Target, a bacterial nucleotidyltransferase: MNLNEIKRVLREHKSRLERKYHVGTLGIFGSYVRDEQVEDSDLDILVDFTAPIGLFEFIDLEEELSGLLCTRVDLVSRSALKPYIGKRILSEVQLV

Starting design, an 84-residue minibinder: MSLLEKLLKLFEKKYKKWEKINDPNSKLMVYFKIAYKLLKEFLKNDITDIDELKKIVKKKGSKSKEYYEALEFIEFMIKKLKKQ

Backbone model:
Amino acid sequence: MNLNEIKRVLREHKSRLERKYHVGTLGIFGSYVRDEQVEDSDLDILVDFTAPIGLFEFIDLEEELSGLLCTRVDLVSRSALKPYIGKRILSEVQLV
Amino acid sequence: MSLLEKLLKLFEKKYKKWEKINDPNSKLMVYFKIAYKLLKEFLKNDITDIDELKKIVKKKGSKSKEYYEALEFIEFMIKKLKKQ
């Protein structure tokens, strides 16, 4: 699945994810946006939430995204990032 | 390999990914680390059955809400492994 197909699938499900997991924004970063992905590359997804969610829901969301996109998703919470790492991720992220 | 040993491997992989990028004091990291520590302690004491795990936590009367939530998270993850 290429980057444009990934964005399309995420857009199709965004309303449901907002309701179920309090998703505010979704973005793609890392190897997929740099076109450096290999067969075993994780798909890096940045998420921000409109209300607090717990660890259970975070893991459920990661697994649900992996199923929807048919690849291993590495879900990253914007609010949990280290400051300097967050700046680098935000410089390359492509919002959905 | 026991179900809890499989879970420990999953926790180790997730911890390695998360410690590189996440603030160690974020709520996500704090709760995950408690669950990871608890799982390691139980395996160190040869506890390989979720039902034994539940009994031990009930007996101890956990010191904090986070401890009970960590046990619930471990049980949650075990259920996910069983679906595979």

The target site comprised a hydrophobic helical face (Leu55, Phe56, Phe58, Ile59) bordered by acids (Asp60, Glu62, Glu63), strands bearing Asp44, Asp74, Val76 and Ser77, and the segment from Ala80 to Ile85. The starting binder covered the helical face with residues of helices 1, 2 and 4, while the end of helix 1 and the following loop met the strands and the Ala80 segment. All structures and outcomes were computational predictions, and nothing was measured in the laboratory.

In this model, K20D appeared to leave the binder worse at binding the target, and the starting design remained the running best. Binder Lys20, near the end of helix 1, only grazed target Lys82 and Ile85, as did the aspartate. These contacts did not explain the loss.

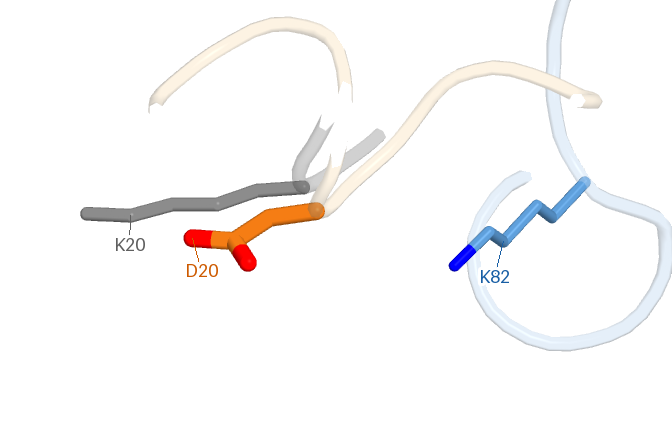
K20D beside target Lys82, with the old side chain in gray, the new one in orange and the target in blue. In every panel, a dashed line is a polar contact in that particular model; the description keeps to bonds found in a majority of the models.

With I21L+E72A, the binder was predicted to bind less tightly. Binder Ile21 in helix 1 had nestled against target Val76, Leu81 and Ile85; leucine kept only the main-chain hydrogen bond with Lys82, and binder Asn22 lost contact with target Ala80. In helix 4, Ala72 still touched target Phe56, as the glutamate had. The lost packing suggested position 21 as a cause, although this mutant could not separate the mutations.

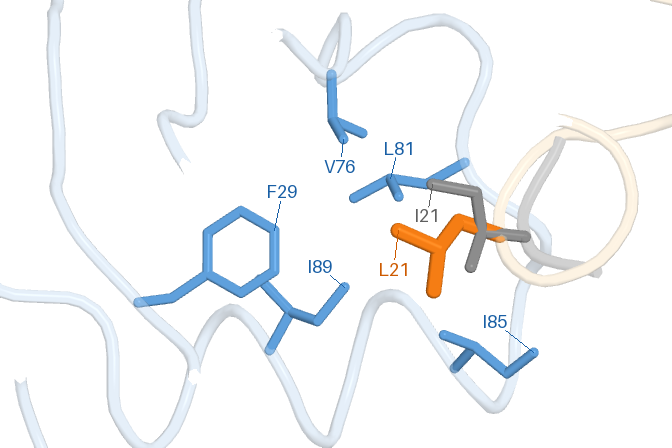
I21L among target Phe29, Val76, Leu81, Ile85 and Ile89.

Mutant E19N+S26A gave a predicted affinity gain and became the running best. Binder residue 19 in helix 1 kept its backbone hydrogen bond to target Lys82, and loop residue 26 still rested against target Ala80. These unchanged contacts left the gain unexplained, and neither mutation could be credited alone.

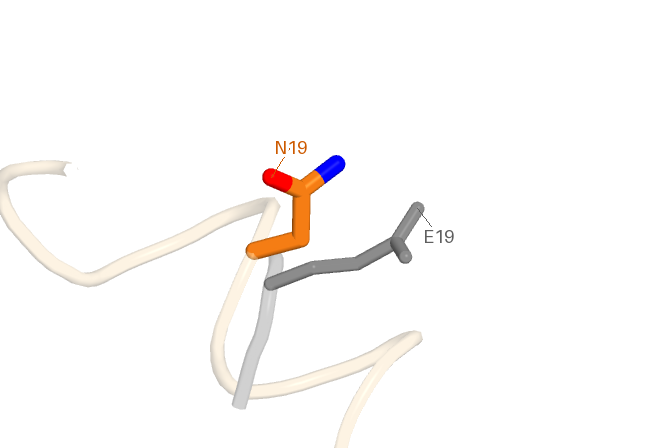
E19N, with no target residue near enough to be drawn.

In terms of predicted binding, K14F+K20D was a large step backward from the running best. Binder Lys14 in helix 1 had lain against target Ile59 and formed a salt bridge with Glu62, while binder Lys20 by then made a backbone hydrogen bond to target Lys82. The mutant could not be placed reliably. Phenylalanine cannot form a salt bridge, which may have compounded the earlier cost of K20D.

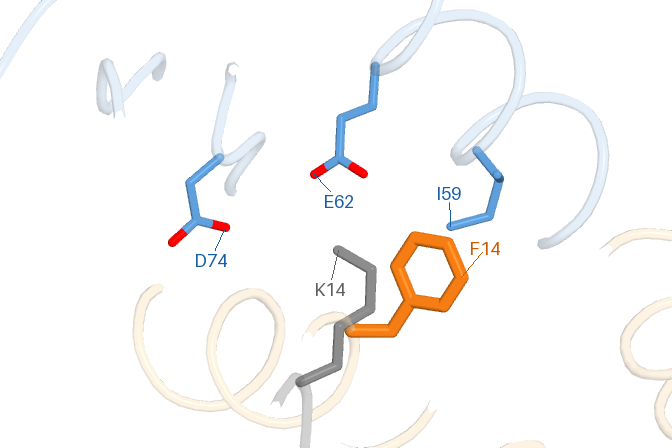
K14F laid onto the earlier design's pose, with target Ile59, Glu62 and Asp74.

The model suggested that E72R+F73I severely hindered recognition of the target. In binder helix 4, Glu72 had touched target Phe56, and Phe73 had covered Leu55, Phe56 and Ile59. No dependable binding mode emerged. Removing an aromatic ring from this hydrophobic face was a plausible cause, though the arginine may have contributed.

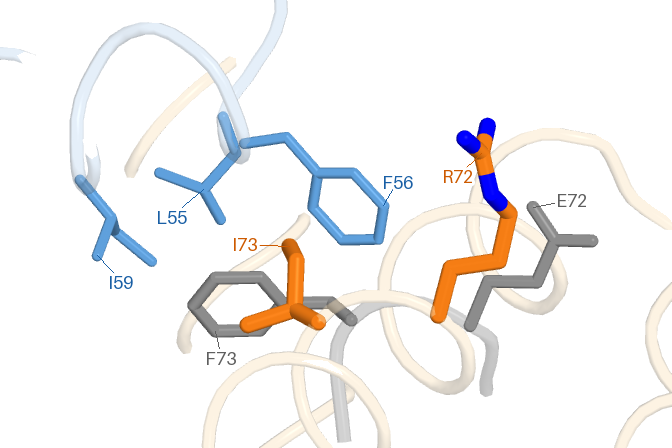
E72R+F73I with target Leu55, Phe56 and Ile59.

Given K13E+A26L, binding was expected to be greatly diminished. Binder Lys13 in helix 1 had sat near the like charge of target Arg72, and binder Ala26 against target Ala80. The mutant's position was uncertain. Although the charge reversal looked favorable, leucine may have crowded the loop, or glutamate may have disturbed the binder itself.

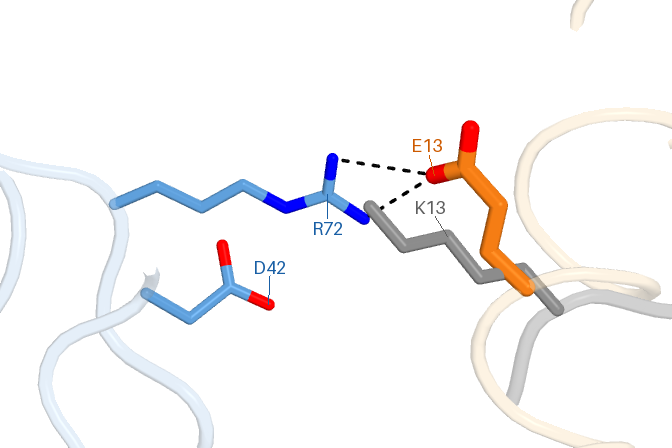
K13E with target Asp42 and Arg72.

In this model, K20E appeared to leave the binder far worse at binding. The backbone hydrogen bond from binder residue 20 to target Lys82 persisted, so the contacts offered no explanation. Because aspartate had also fared poorly, one possibility was that negative charge destabilized the C-terminal end of helix 1, where the helix dipole favors positive residues.

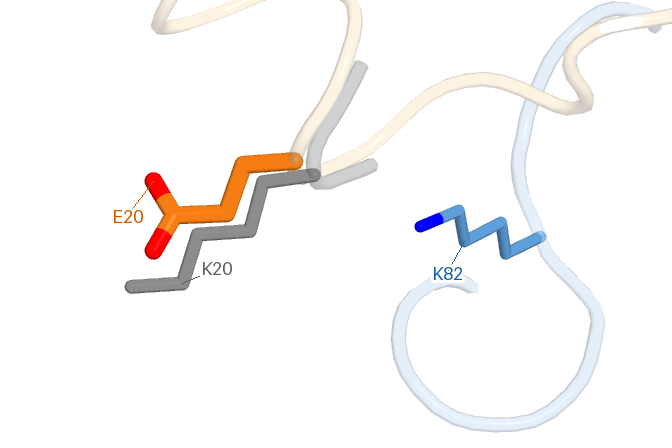
K20E beside target Lys82.

With D23Y+L28M, the binder was predicted to bind much less tightly. Binder loop residue Asp23 had shared a main-chain hydrogen bond with target Ala80, and Leu28 in helix 2 had pressed against target Leu55 and Phe58. The model found no convincing arrangement for the complex. An altered loop shape or poorer packing by the flexible methionine could have been responsible.

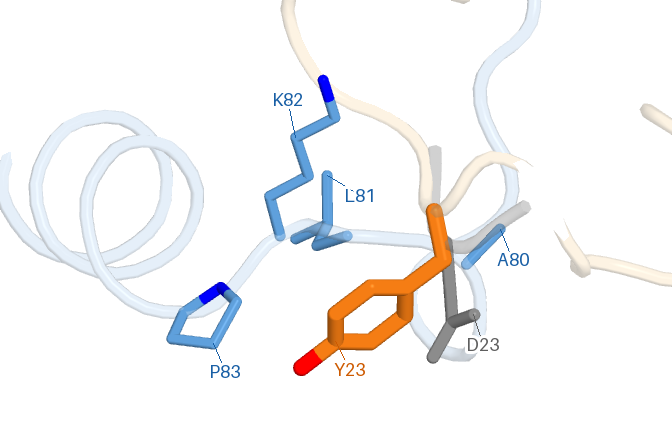
D23Y with target Ala80, Leu81, Lys82 and Pro83.

Mutant I21W gave a large predicted affinity loss. The tryptophan retained target Val76, Ile85 and the Lys82 hydrogen bond, and reached Phe29 and Ile89, but gave up Leu81. Binder Trp18 gained contact with target Ile59, whereas binder Lys20 lost its bond to Lys82 and Asn22 its packing against Ala80. The bulky ring probably displaced the end of the helix, outweighing its new contacts.

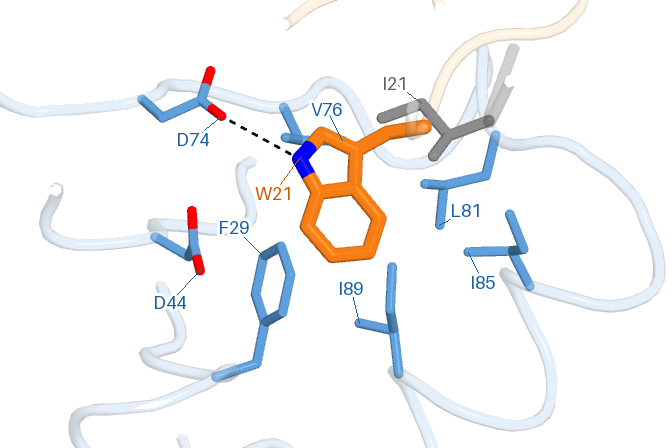
I21W amid target residues including Phe29, Val76, Leu81, Ile85 and Ile89.

In terms of predicted binding, K17R was an improvement, and it joined E19N+S26A in the running best. Binder Lys17 in helix 1 had formed salt bridges with target Asp44 and Asp74 and packed against the latter. Arginine kept the bridges without that packing. Its broad guanidinium group may have spanned the neighboring carboxylates with better geometry.

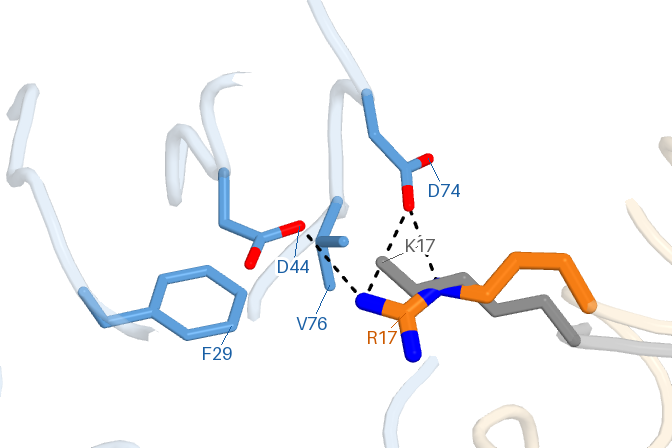
K17R with target Phe29, Asp44, Asp74 and Val76.

The model suggested that I21L alone hindered recognition of the target. Binder Leu21 held on to target Val76 and the main-chain bond with Lys82 but lost Leu81 and Ile85. Together with I21W, this implied that the pocket selected for the β-branched shape of isoleucine as well as for hydrophobicity.

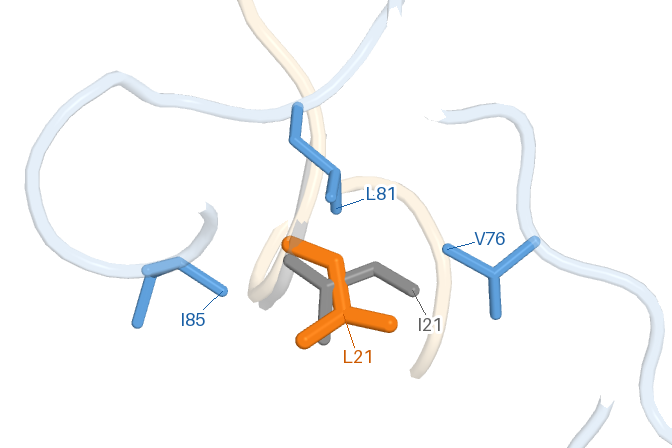
I21L with target Val76, Leu81 and Ile85.

Given N22Q+E72H, the model predicted sharply diminished binding. Binder loop residue Gln22 kept contact with target Ala80 and added Val76 and a hydrogen bond to the Ser77 backbone, while His72 stayed against target Phe56. However, binder Ile21 traded target Val76 and Leu81 for Ile89, and binder Lys20 lost its bond to Lys82. Unseating Ile21 may have cost more than the glutamine added, though neither mutation was tested alone.

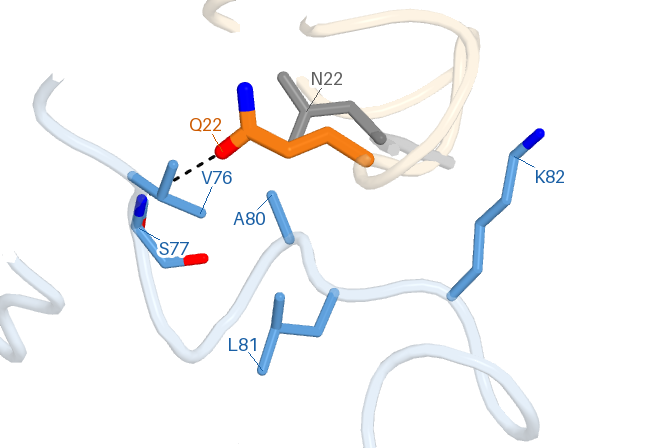
N22Q with target Val76, Ser77, Ala80, Leu81 and Lys82.

In this model, K14Q+K80A appeared to make the binder much worse at binding. Binder Lys14 had paired with target Glu62, Lys80 in helix 4 had paired with Asp60 and Glu63, and each had leaned on Ile59. The mutant had no reliable placement, consistent with a need for positive charge along this acidic rim, although the share of each lysine was unresolved.

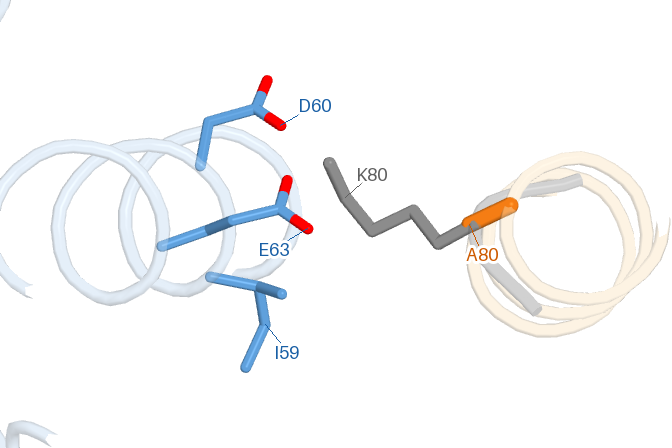
K80A laid onto the earlier design's pose, with target Ile59, Asp60 and Glu63.

With R17Y, the binder was predicted to bind far less tightly. Binder Arg17 had bridged target Asp44 and Asp74, and the tyrosine mutant could not be positioned with confidence. Since lysine and arginine had both been accommodated, the likely defect was a neutral ring facing an acidic patch.

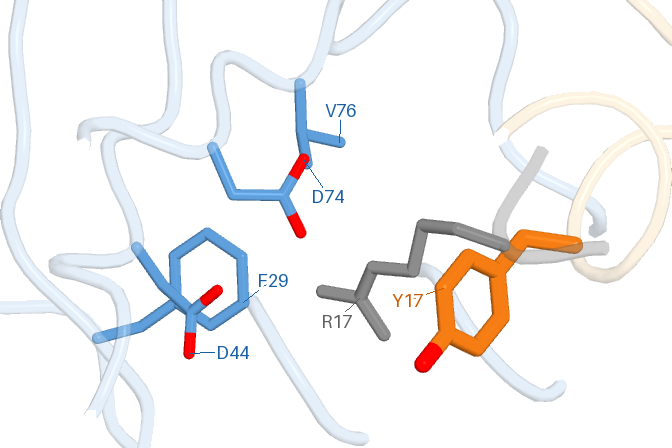
R17Y laid onto the earlier design's pose, with target Phe29, Asp44, Asp74 and Val76.

Mutant F73I gave a large predicted affinity loss. As with E72R+F73I, no trustworthy complex was obtained, showing that this mutation was damaging even without E72R. The shorter isoleucine presumably could not cover target Leu55, Phe56 and Ile59 as the ring of binder Phe73 had.

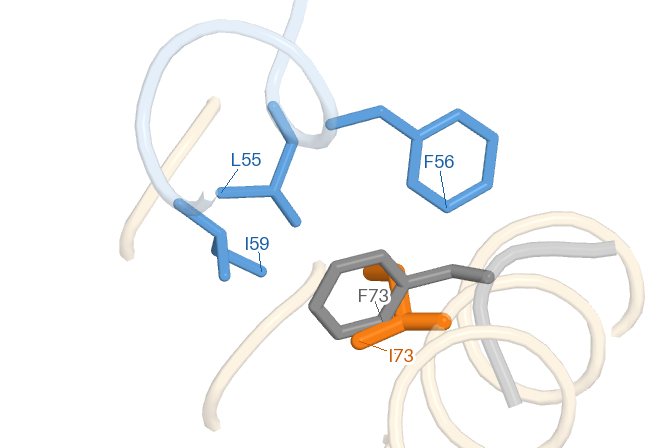
F73I with target Leu55, Phe56 and Ile59.

In terms of predicted binding, N22Y+E69Y improved on the running best and replaced it. Binder Asn22 had touched target Ala80; tyrosine added Leu81 and a hydrogen bond to the Ser77 backbone. In helix 4, binder Glu69 had only brushed target Phe56, whereas Tyr69 lay against Leu55 and Phe56 and hydrogen-bonded to the Leu55 backbone. Either tyrosine, or both, may have helped by combining ring packing with a polar anchor while leaving neighboring contacts intact.

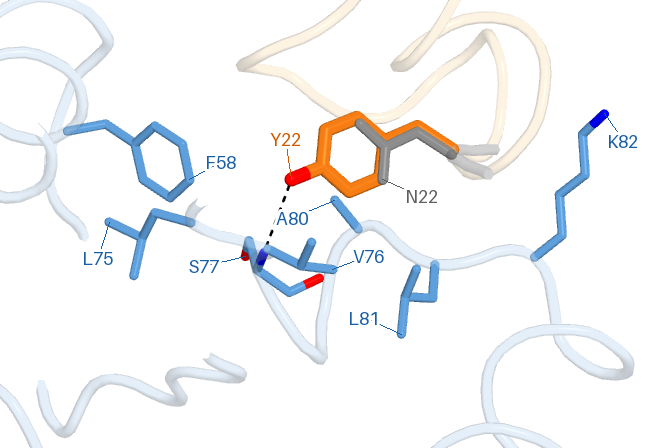
N22Y amid target residues including Val76, Ser77, Ala80 and Leu81.

The model suggested that F73M strongly hindered recognition of the target. Binder Met73 retained target Phe56 but lost Leu55 and Ile59, and binder Lys14, Phe76 and Lys80 also came away from Ile59. Taken with F73I, this suggested that the rigid phenyl ring helped seat the surrounding interface.

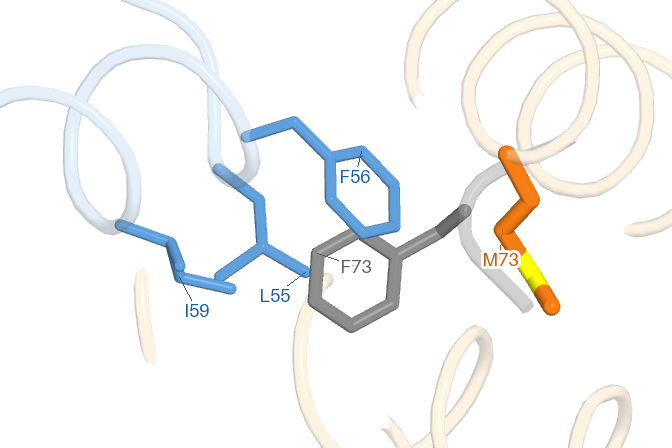
F73M with target Leu55, Phe56 and Ile59.

Given D23K, binding was expected to be essentially unaltered, and the mutation was not carried forward. Binder Lys23 preserved the main-chain bond with target Ala80, added a hydrogen bond to the Ser79 backbone, and lay along Ala80, Leu81 and Lys82. The extra contacts brought no evident benefit, perhaps because ordering a flexible side chain offset them.

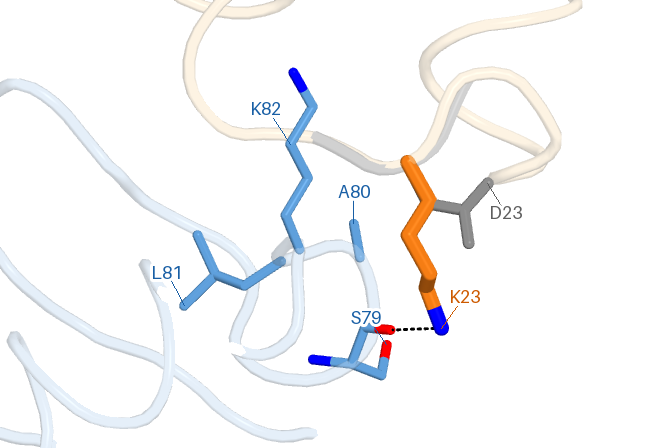
D23K with target Ser79, Ala80, Leu81 and Lys82.

The overall best design carried K17R+E19N+N22Y+S26A+E69Y. Its interface was modelled with confidence, and its predicted binding was far better than that of the starting design.

Final design: MSLLEKLLKLFEKKYKRWNKIYDPNAKLMVYFKIAYKLLKEFLKNDITDIDELKKIVKKKGSKSKEYYYALEFIEFMIKKLKKQ

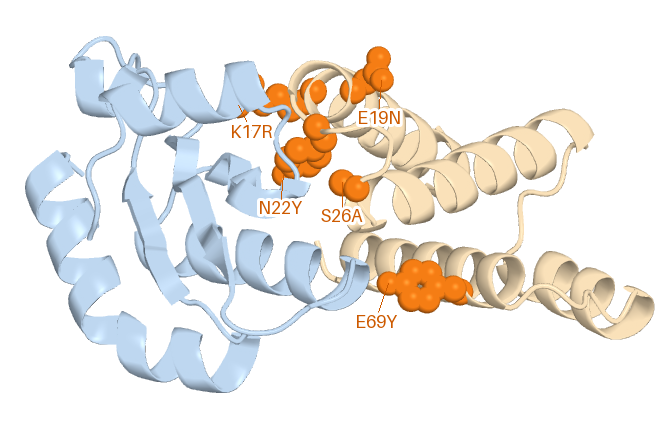
The final complex, with the target in pale blue, the binder in pale orange and the side chains that differ from the start as orange spheres.

Overall, the predictions favored a hydrophobic core flanked by positive charge. Binder Phe73 covered the target's Leu55, Phe56 and Ile59, with Trp18, Leu28, Phe32, Phe76 and Met77 completing the packing on that helix, and binder Ile21 fitted the target pocket of Val76, Leu81 and Ile85. Arginine was preferred at binder position 17, opposite target Asp44 and Asp74, and paired mutations supported keeping binder Lys14 and Lys80 along the acidic rim. Tyrosines at binder positions 22 and 69 were favored as a pair, as were Asn19 and Ala26. The predictions disfavored acids at binder position 20, leucine or tryptophan at 21, isoleucine or methionine at 73, removal of the positive charges facing the target's acids, and new contacts gained at the expense of the packing around Ile21.